# Nanobody substitutions against Alba

The target is the archaeal DNA/RNA-binding protein Alba.

Target sequence: MAEESQVMIGKKPVMNYVVACLTAFNSGAKRVVVKARGRSISRAVDVVELLRRAFLKDLNIEKIEIGTQEMSSPDRPKTNVSTIEISLTKKE

Starting nanobody, numbered sequentially along the chain: QVQLQESGGGLVQAGGSLRLSCAASGTTVDDNLFGWYRQAPGKEREFVATIFGDVLPFYADSVKGRFTISRDNAKNTVYLQMNSLKPEDTAVYYCAVILKDDADVMYWGQGTQVTVSS

A model of the two together, with the target as the first chain:
């Protein structure tokens, strides 16, 4: 029984991630953290706004954190990828 | 052009059952998020149930265990089986779709009235 659940936004339709968030809350999670990198960042915002607009009107956006993830490999230059983490809670 | 047509509403006594249908054209029921919403007099429209791809259906807490959403891909139709109906289920029921490629737009049907008498 997790107090926090994480949803990593990838290439699947936005709806898959919306349903994942709903399922997490209905399974008892107190917080759902929507995470995304690079091109998926706009999709993460789409997921959160759709979740609030269509399903959970009183959803609380507790925190939005942006950052950078550095990626490197032996034969290639370092790359930096923008990140976002959106922390969601339901109001009591 | 996306069009949604609900049917199956009516008057039913408490404890009874109804099955709503939503026939879709201009989009497919197996590729997009279809759902049911309802609006009782004087209240805001509220979420009831949704179905998307191969993902398990999701329900509002108020209808869990009583309502079942399903789809028939060959008929391009989404259904809402409503069992153990209560007077508080009385509302206009709307079918809606959110397209996987444009989640900012919801398409709505015309609605079908469900009235549950005690």

All structures and binding effects here are predicted by computation, not measured in a laboratory.

## Mutant 1

Q: What do T50H and Y59G do in the binder's CDR2?

A: They are predicted to destabilize the complex. T50 lies against target F55, Y59 has no consistent contact, and the mutant cannot be placed reliably. Histidine may crowd the site or glycine may loosen the backbone.

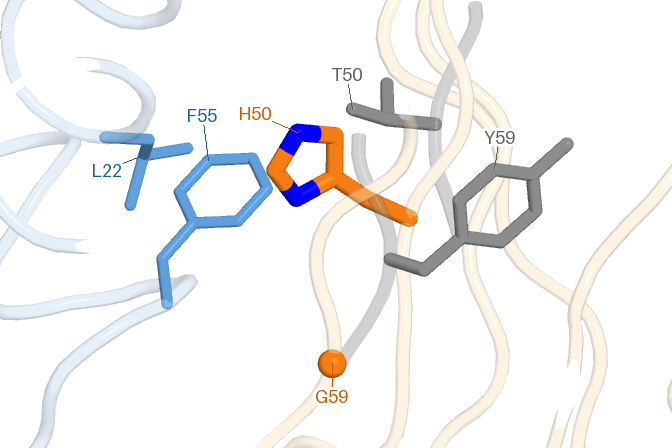
T50H and Y59G with target L22 and F55; close-ups show old side chains in gray, new ones in orange and target residues in blue. Dashes in these pictures mark polar contacts in a single prediction; the description keeps to bonds found in a majority of the models.

## Mutant 2

Q: How does A103V in CDR3 affect binding?

A: Predicted binding is essentially unchanged. Valine keeps the backbone hydrogen bond to target R53 and reaches target L50. Binder F52 and D61 gain contacts while K100 loses target P13, so the changes may offset one another. The parent sequence stays.

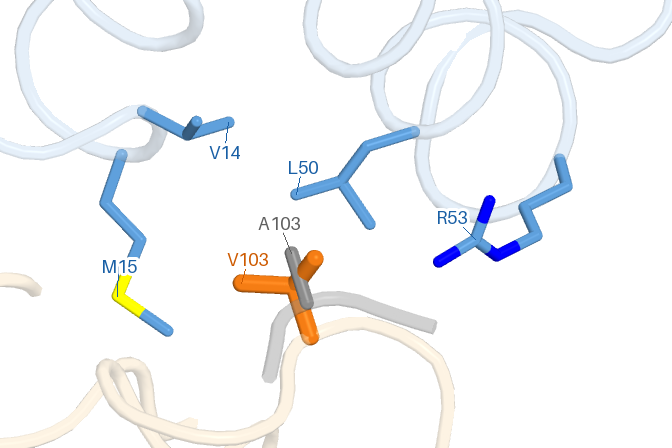
A103V with target V14, M15, L50 and R53.

## Mutant 3

Q: What follows from F58N in CDR2?

A: Predicted binding is weaker. The phenylalanine rests against target L22 and N26, whereas the mutant has no dependable binding geometry. A small polar amide probably cannot replace the ring's nonpolar surface.

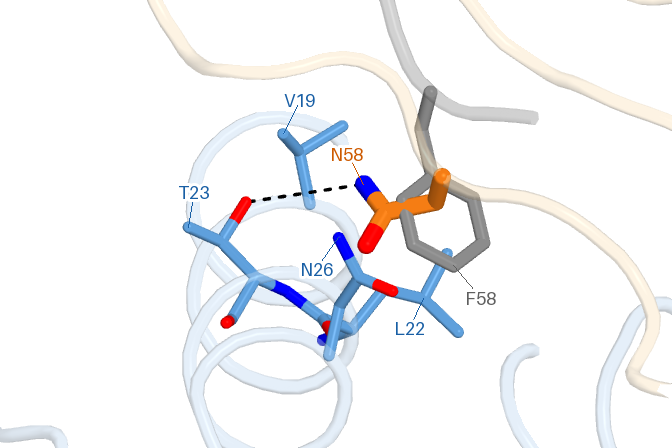
F58N with target V19, L22, T23 and N26.

## Mutant 4

Q: What happens with F52I in CDR2 and I98V in CDR3?

A: The pair is predicted to destabilize the complex greatly. F52 covers target P13, M15 and N16, and I98 meets target M15 and L50. The mutant's placement is uncertain, perhaps because both side chains around M15 shrink at once.

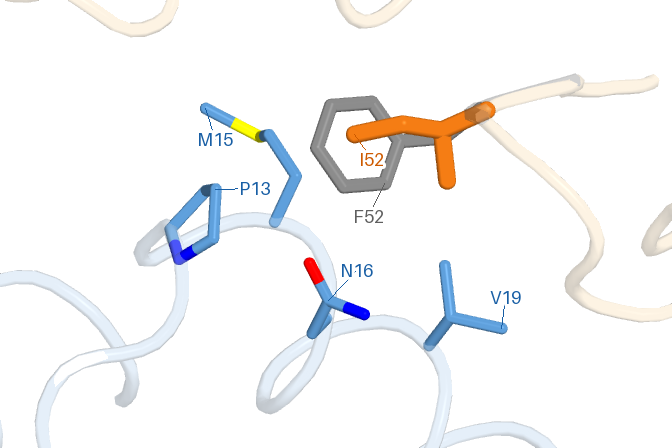
F52I overlaid on the parent's pose, with target P13, M15, N16 and V19.

## Mutant 5

Q: How do F52W and V55R in CDR2 fare?

A: Predicted binding weakens, and no reliable arrangement emerges. Tryptophan may be too bulky for F52's place beside target M15, or arginine may suit target V19, the nonpolar partner of V55, poorly.

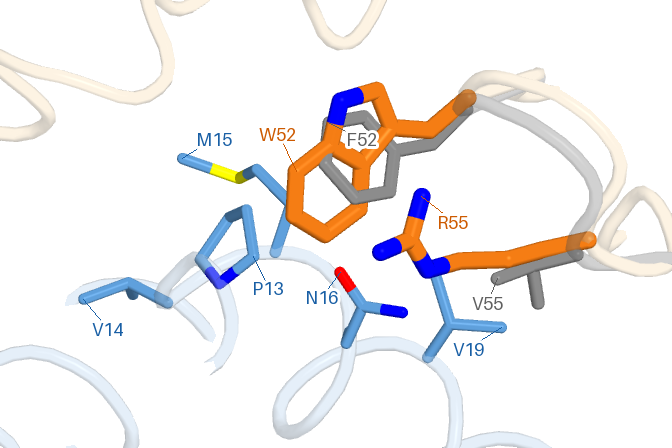
F52W and V55R overlaid on the parent's pose, with target P13 through N16 and V19.

## Mutant 6

Q: What is the effect of L99F and D104T in CDR3?

A: Predicted stability hardly moves. Position 99 only grazes target M15 with either side chain. Threonine removes a negative charge near target D46 but finds no lasting partner. Binder F52, F58 and D61 gain contacts, and K100 loses one. Neither substitution is kept.

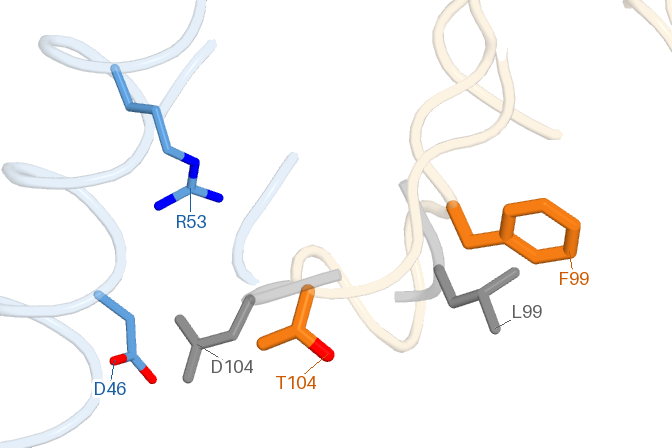
D104T and L99F with target D46 and R53.

## Mutant 7

Q: What do L33F in CDR1 and I98L in CDR3 do?

A: They leave predicted binding about level. Both positions start beside target M15; position 33 trades target F55 for V19, while position 98 trades M15 for F55. The same nonpolar patch seems to stay covered. The parent sequence is retained.

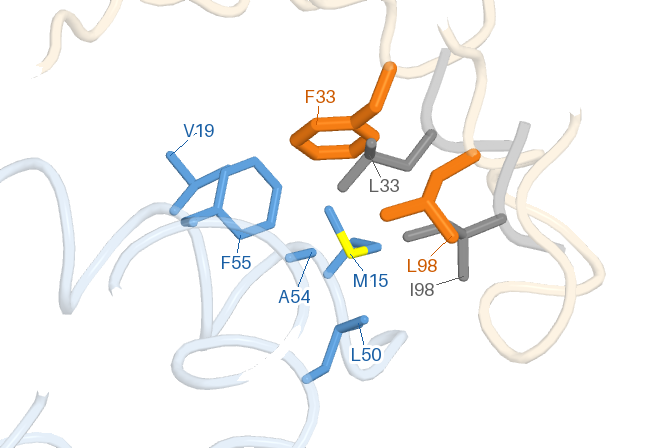
L33F and I98L with target M15, V19, L50, A54 and F55.

## Mutant 8

Q: What comes of combining F52V in CDR2 with L99F in CDR3?

A: The combination is predicted to destabilize the complex, and its geometry is unresolved. L99F was tolerated in mutant 6, so suspicion falls on losing the F52 ring beside target P13, M15 and N16, although F52V is not tested alone.

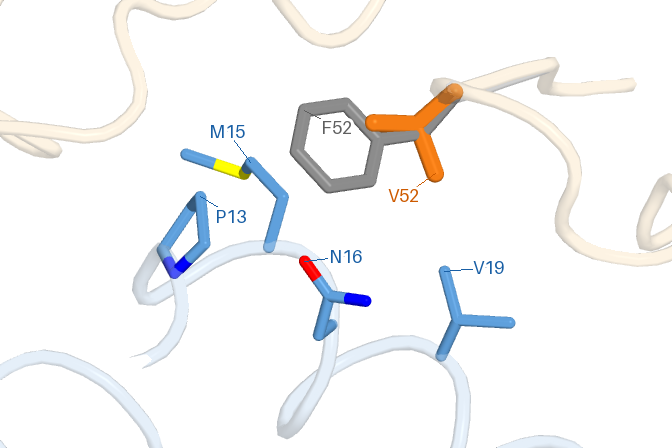
F52V overlaid on the parent's pose, with target P13, M15, N16 and V19.

## Mutant 9

Q: How does T50D in CDR2 change binding?

A: Predicted binding is much weaker, with no trustworthy placement. Threonine sits against the ring of target F55, where burying a charged carboxylate is probably costly. Histidine in mutant 1 is also consistent with a site that prefers something small and uncharged.

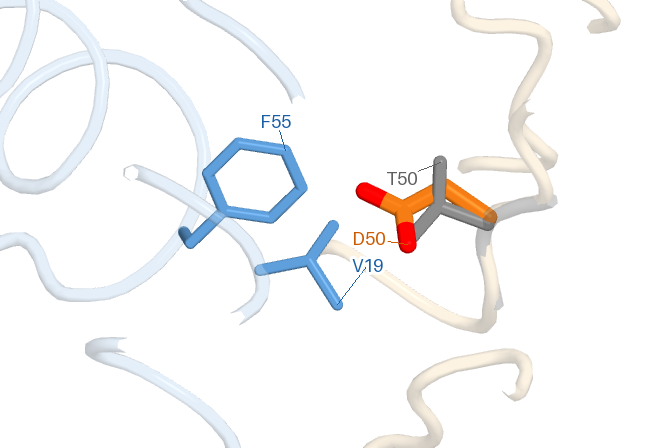
T50D overlaid on the parent's pose, with target V19 and F55.

## Mutant 10

Q: What do K100R and A103S do in CDR3?

A: They are predicted to stabilize the complex and enter the parent sequence. Position 100 goes from resting on target P13 to brushing P13, M15 and N16. Position 103 exchanges its backbone hydrogen bond to target R53 for light contacts. Binder F52 gains target V19 and F58 gains target L56, though K64 nears the like-charged target K90. The same gains accompanied no improvement in mutant 6, so contacts leave this result unexplained.

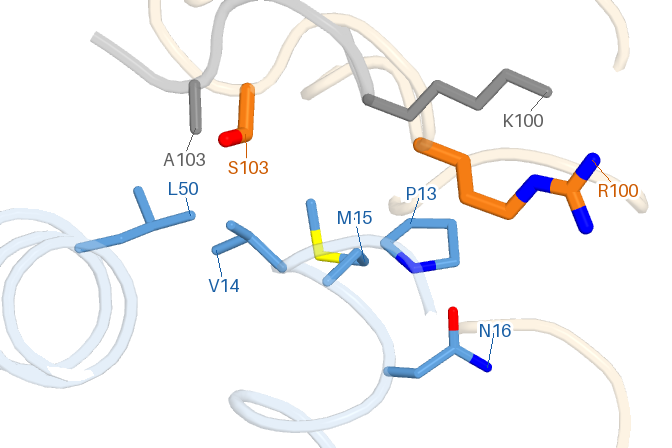
A103S and K100R with target P13 through N16 and L50.

## Mutant 11

Q: How do F58W in CDR2 and S103Y in CDR3 fare?

A: Predicted binding is weaker. Tryptophan keeps target L22 and N26 but loses target L56. Tyrosine meets target V14 and L50 and hydrogen-bonds to D46 and, through its backbone, R53. A poorer fit at position 58 may outweigh these additions.

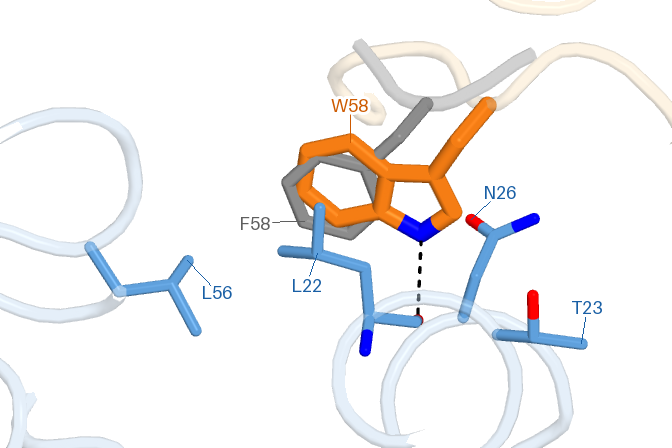
F58W with target L22, T23, N26 and L56.

## Mutant 12

Q: What is the effect of V55Y in CDR2?

A: It strengthens predicted binding and joins the parent sequence. Both side chains contact target V19, so no new partner explains the gain. The broad ring may simply cover this helical surface better.

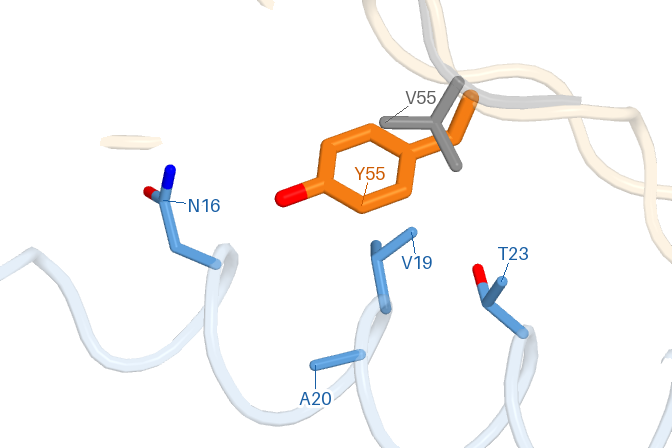
V55Y with target N16, V19, A20 and T23.

## Mutant 13

Q: What follows from R100Y and D101E in CDR3?

A: The pair is predicted to stabilize the complex, and both are carried forward. Arginine's main partner is target P13; tyrosine spans P13, M15 and N16 and hydrogen-bonds to N16. Position 101 still only skims P13. Tyrosine is the likelier contributor, though the substitutions are not separated.

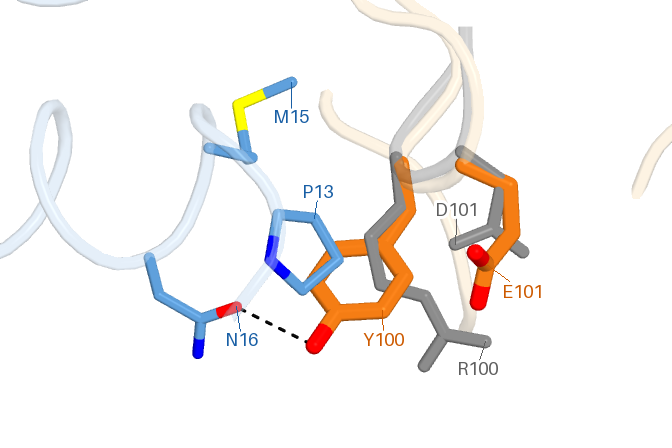
R100Y and D101E with target P13, M15 and N16.

## Mutant 14

Q: What does P57R do in CDR2?

A: Predicted binding is stronger, and the parent sequence takes R57. A faint contact with target N26 becomes a backbone hydrogen bond. Binder L56 settles against target V19 and L22, while F52 loses target M15. Proline restricts the backbone and lacks an amide hydrogen, so its removal may matter more than arginine's charge.

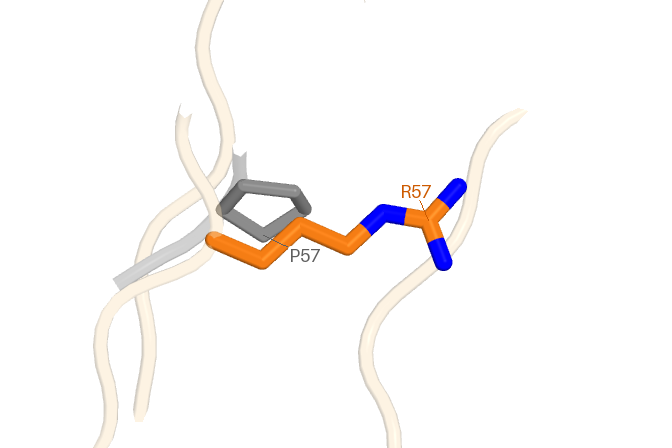
P57R, with no target residue near enough to be drawn.

## Mutant 15

Q: What happens with F58I in CDR2 and S103V in CDR3?

A: They are predicted to destabilize the complex severely, leaving its arrangement uncertain. Valine at 103 was tolerated in mutant 2, which suggests that branched isoleucine cannot replace the flat ring against target L22, N26 and L56.

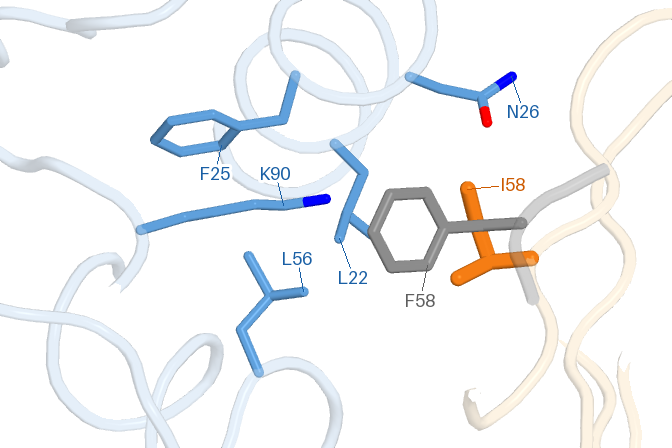
F58I with target L22, F25, N26, L56 and K90.

## Mutant 16

Q: How do T28S in CDR1 and F58R in CDR2 affect binding?

A: Predicted binding becomes far weaker, and the mutant cannot be positioned with confidence. T28 has no regular target partner, so the likelier cause is replacing F58 with a positive charge beside target L22 and L56, near target K90.

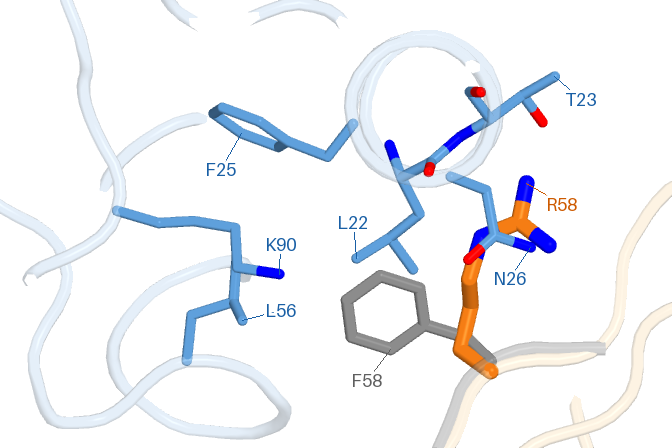
F58R overlaid on the parent's pose, with target L22, T23, F25, N26, L56 and K90.

## Mutant 17

Q: What do F58S in CDR2 and S103Y in CDR3 do?

A: They are predicted to destabilize the complex sharply. Serine loses target L22 and L56 and only grazes N26. Tyrosine meets target V14, M15 and L50 and hydrogen-bonds to D46, and binder I98 gains target L50. As in mutant 11, extra CDR3 contacts apparently cannot compensate for losing F58.

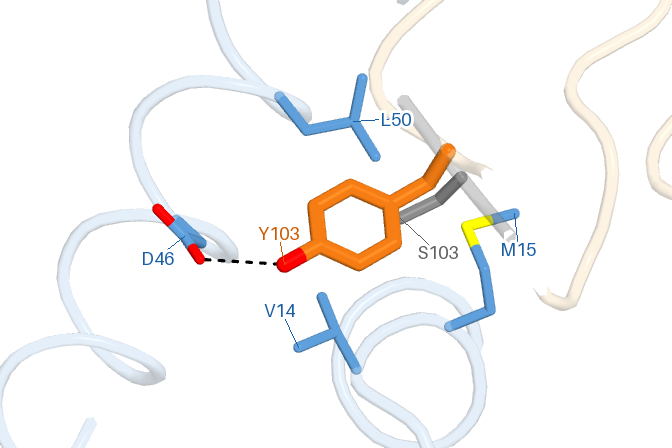
S103Y with target V14, M15, D46 and L50.

## What the target wants

The best design is mutant 14, carrying V55Y, P57R, K100Y, D101E and A103S. Its interface is modelled with confidence, and its predicted binding is far stronger than the starting nanobody's.

Final sequence: QVQLQESGGGLVQAGGSLRLSCAASGTTVDDNLFGWYRQAPGKEREFVATIFGDYLRFYADSVKGRFTISRDNAKNTVYLQMNSLKPEDTAVYYCAVILYEDSDVMYWGQGTQVTVSS

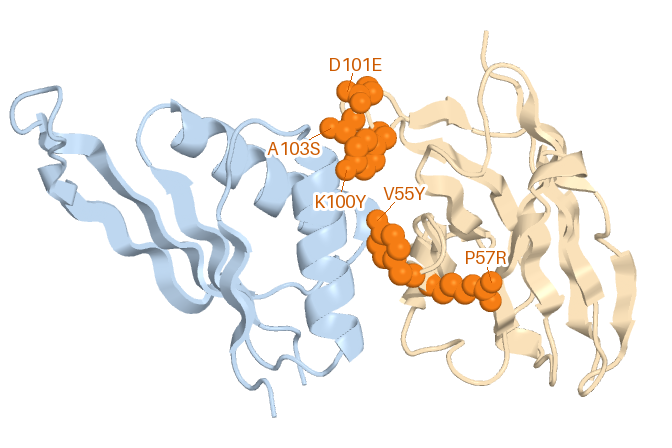
The final complex, with the target pale blue, the binder pale orange and side chains that differ from the start as orange spheres.

The predictions favor nonpolar and aromatic cover over the target's helices. Binder L33 and I98 meet target M15 and F55, and together they tolerate other large nonpolar side chains. Binder F47 and the small, uncharged T50 also rest against F55, while Y37 hydrogen-bonds to the backbone of target A54.

In CDR2, the predictions favor phenylalanine at 58 against target L22, N26 and L56, and aromatic rings at 52 and 55 beside target V19, supported by binder L56. They also prefer arginine to proline at 57, where the backbone bonds to target N26. In CDR3, tyrosine at 100 appears well suited to target P13, M15 and N16.

The predictions argue against a negative charge at binder position 50 and against replacing F52 or F58: every mutant that changes either ring has weaker predicted binding, though mostly alongside a second substitution. Added contacts at position 103 bring no demonstrated gain.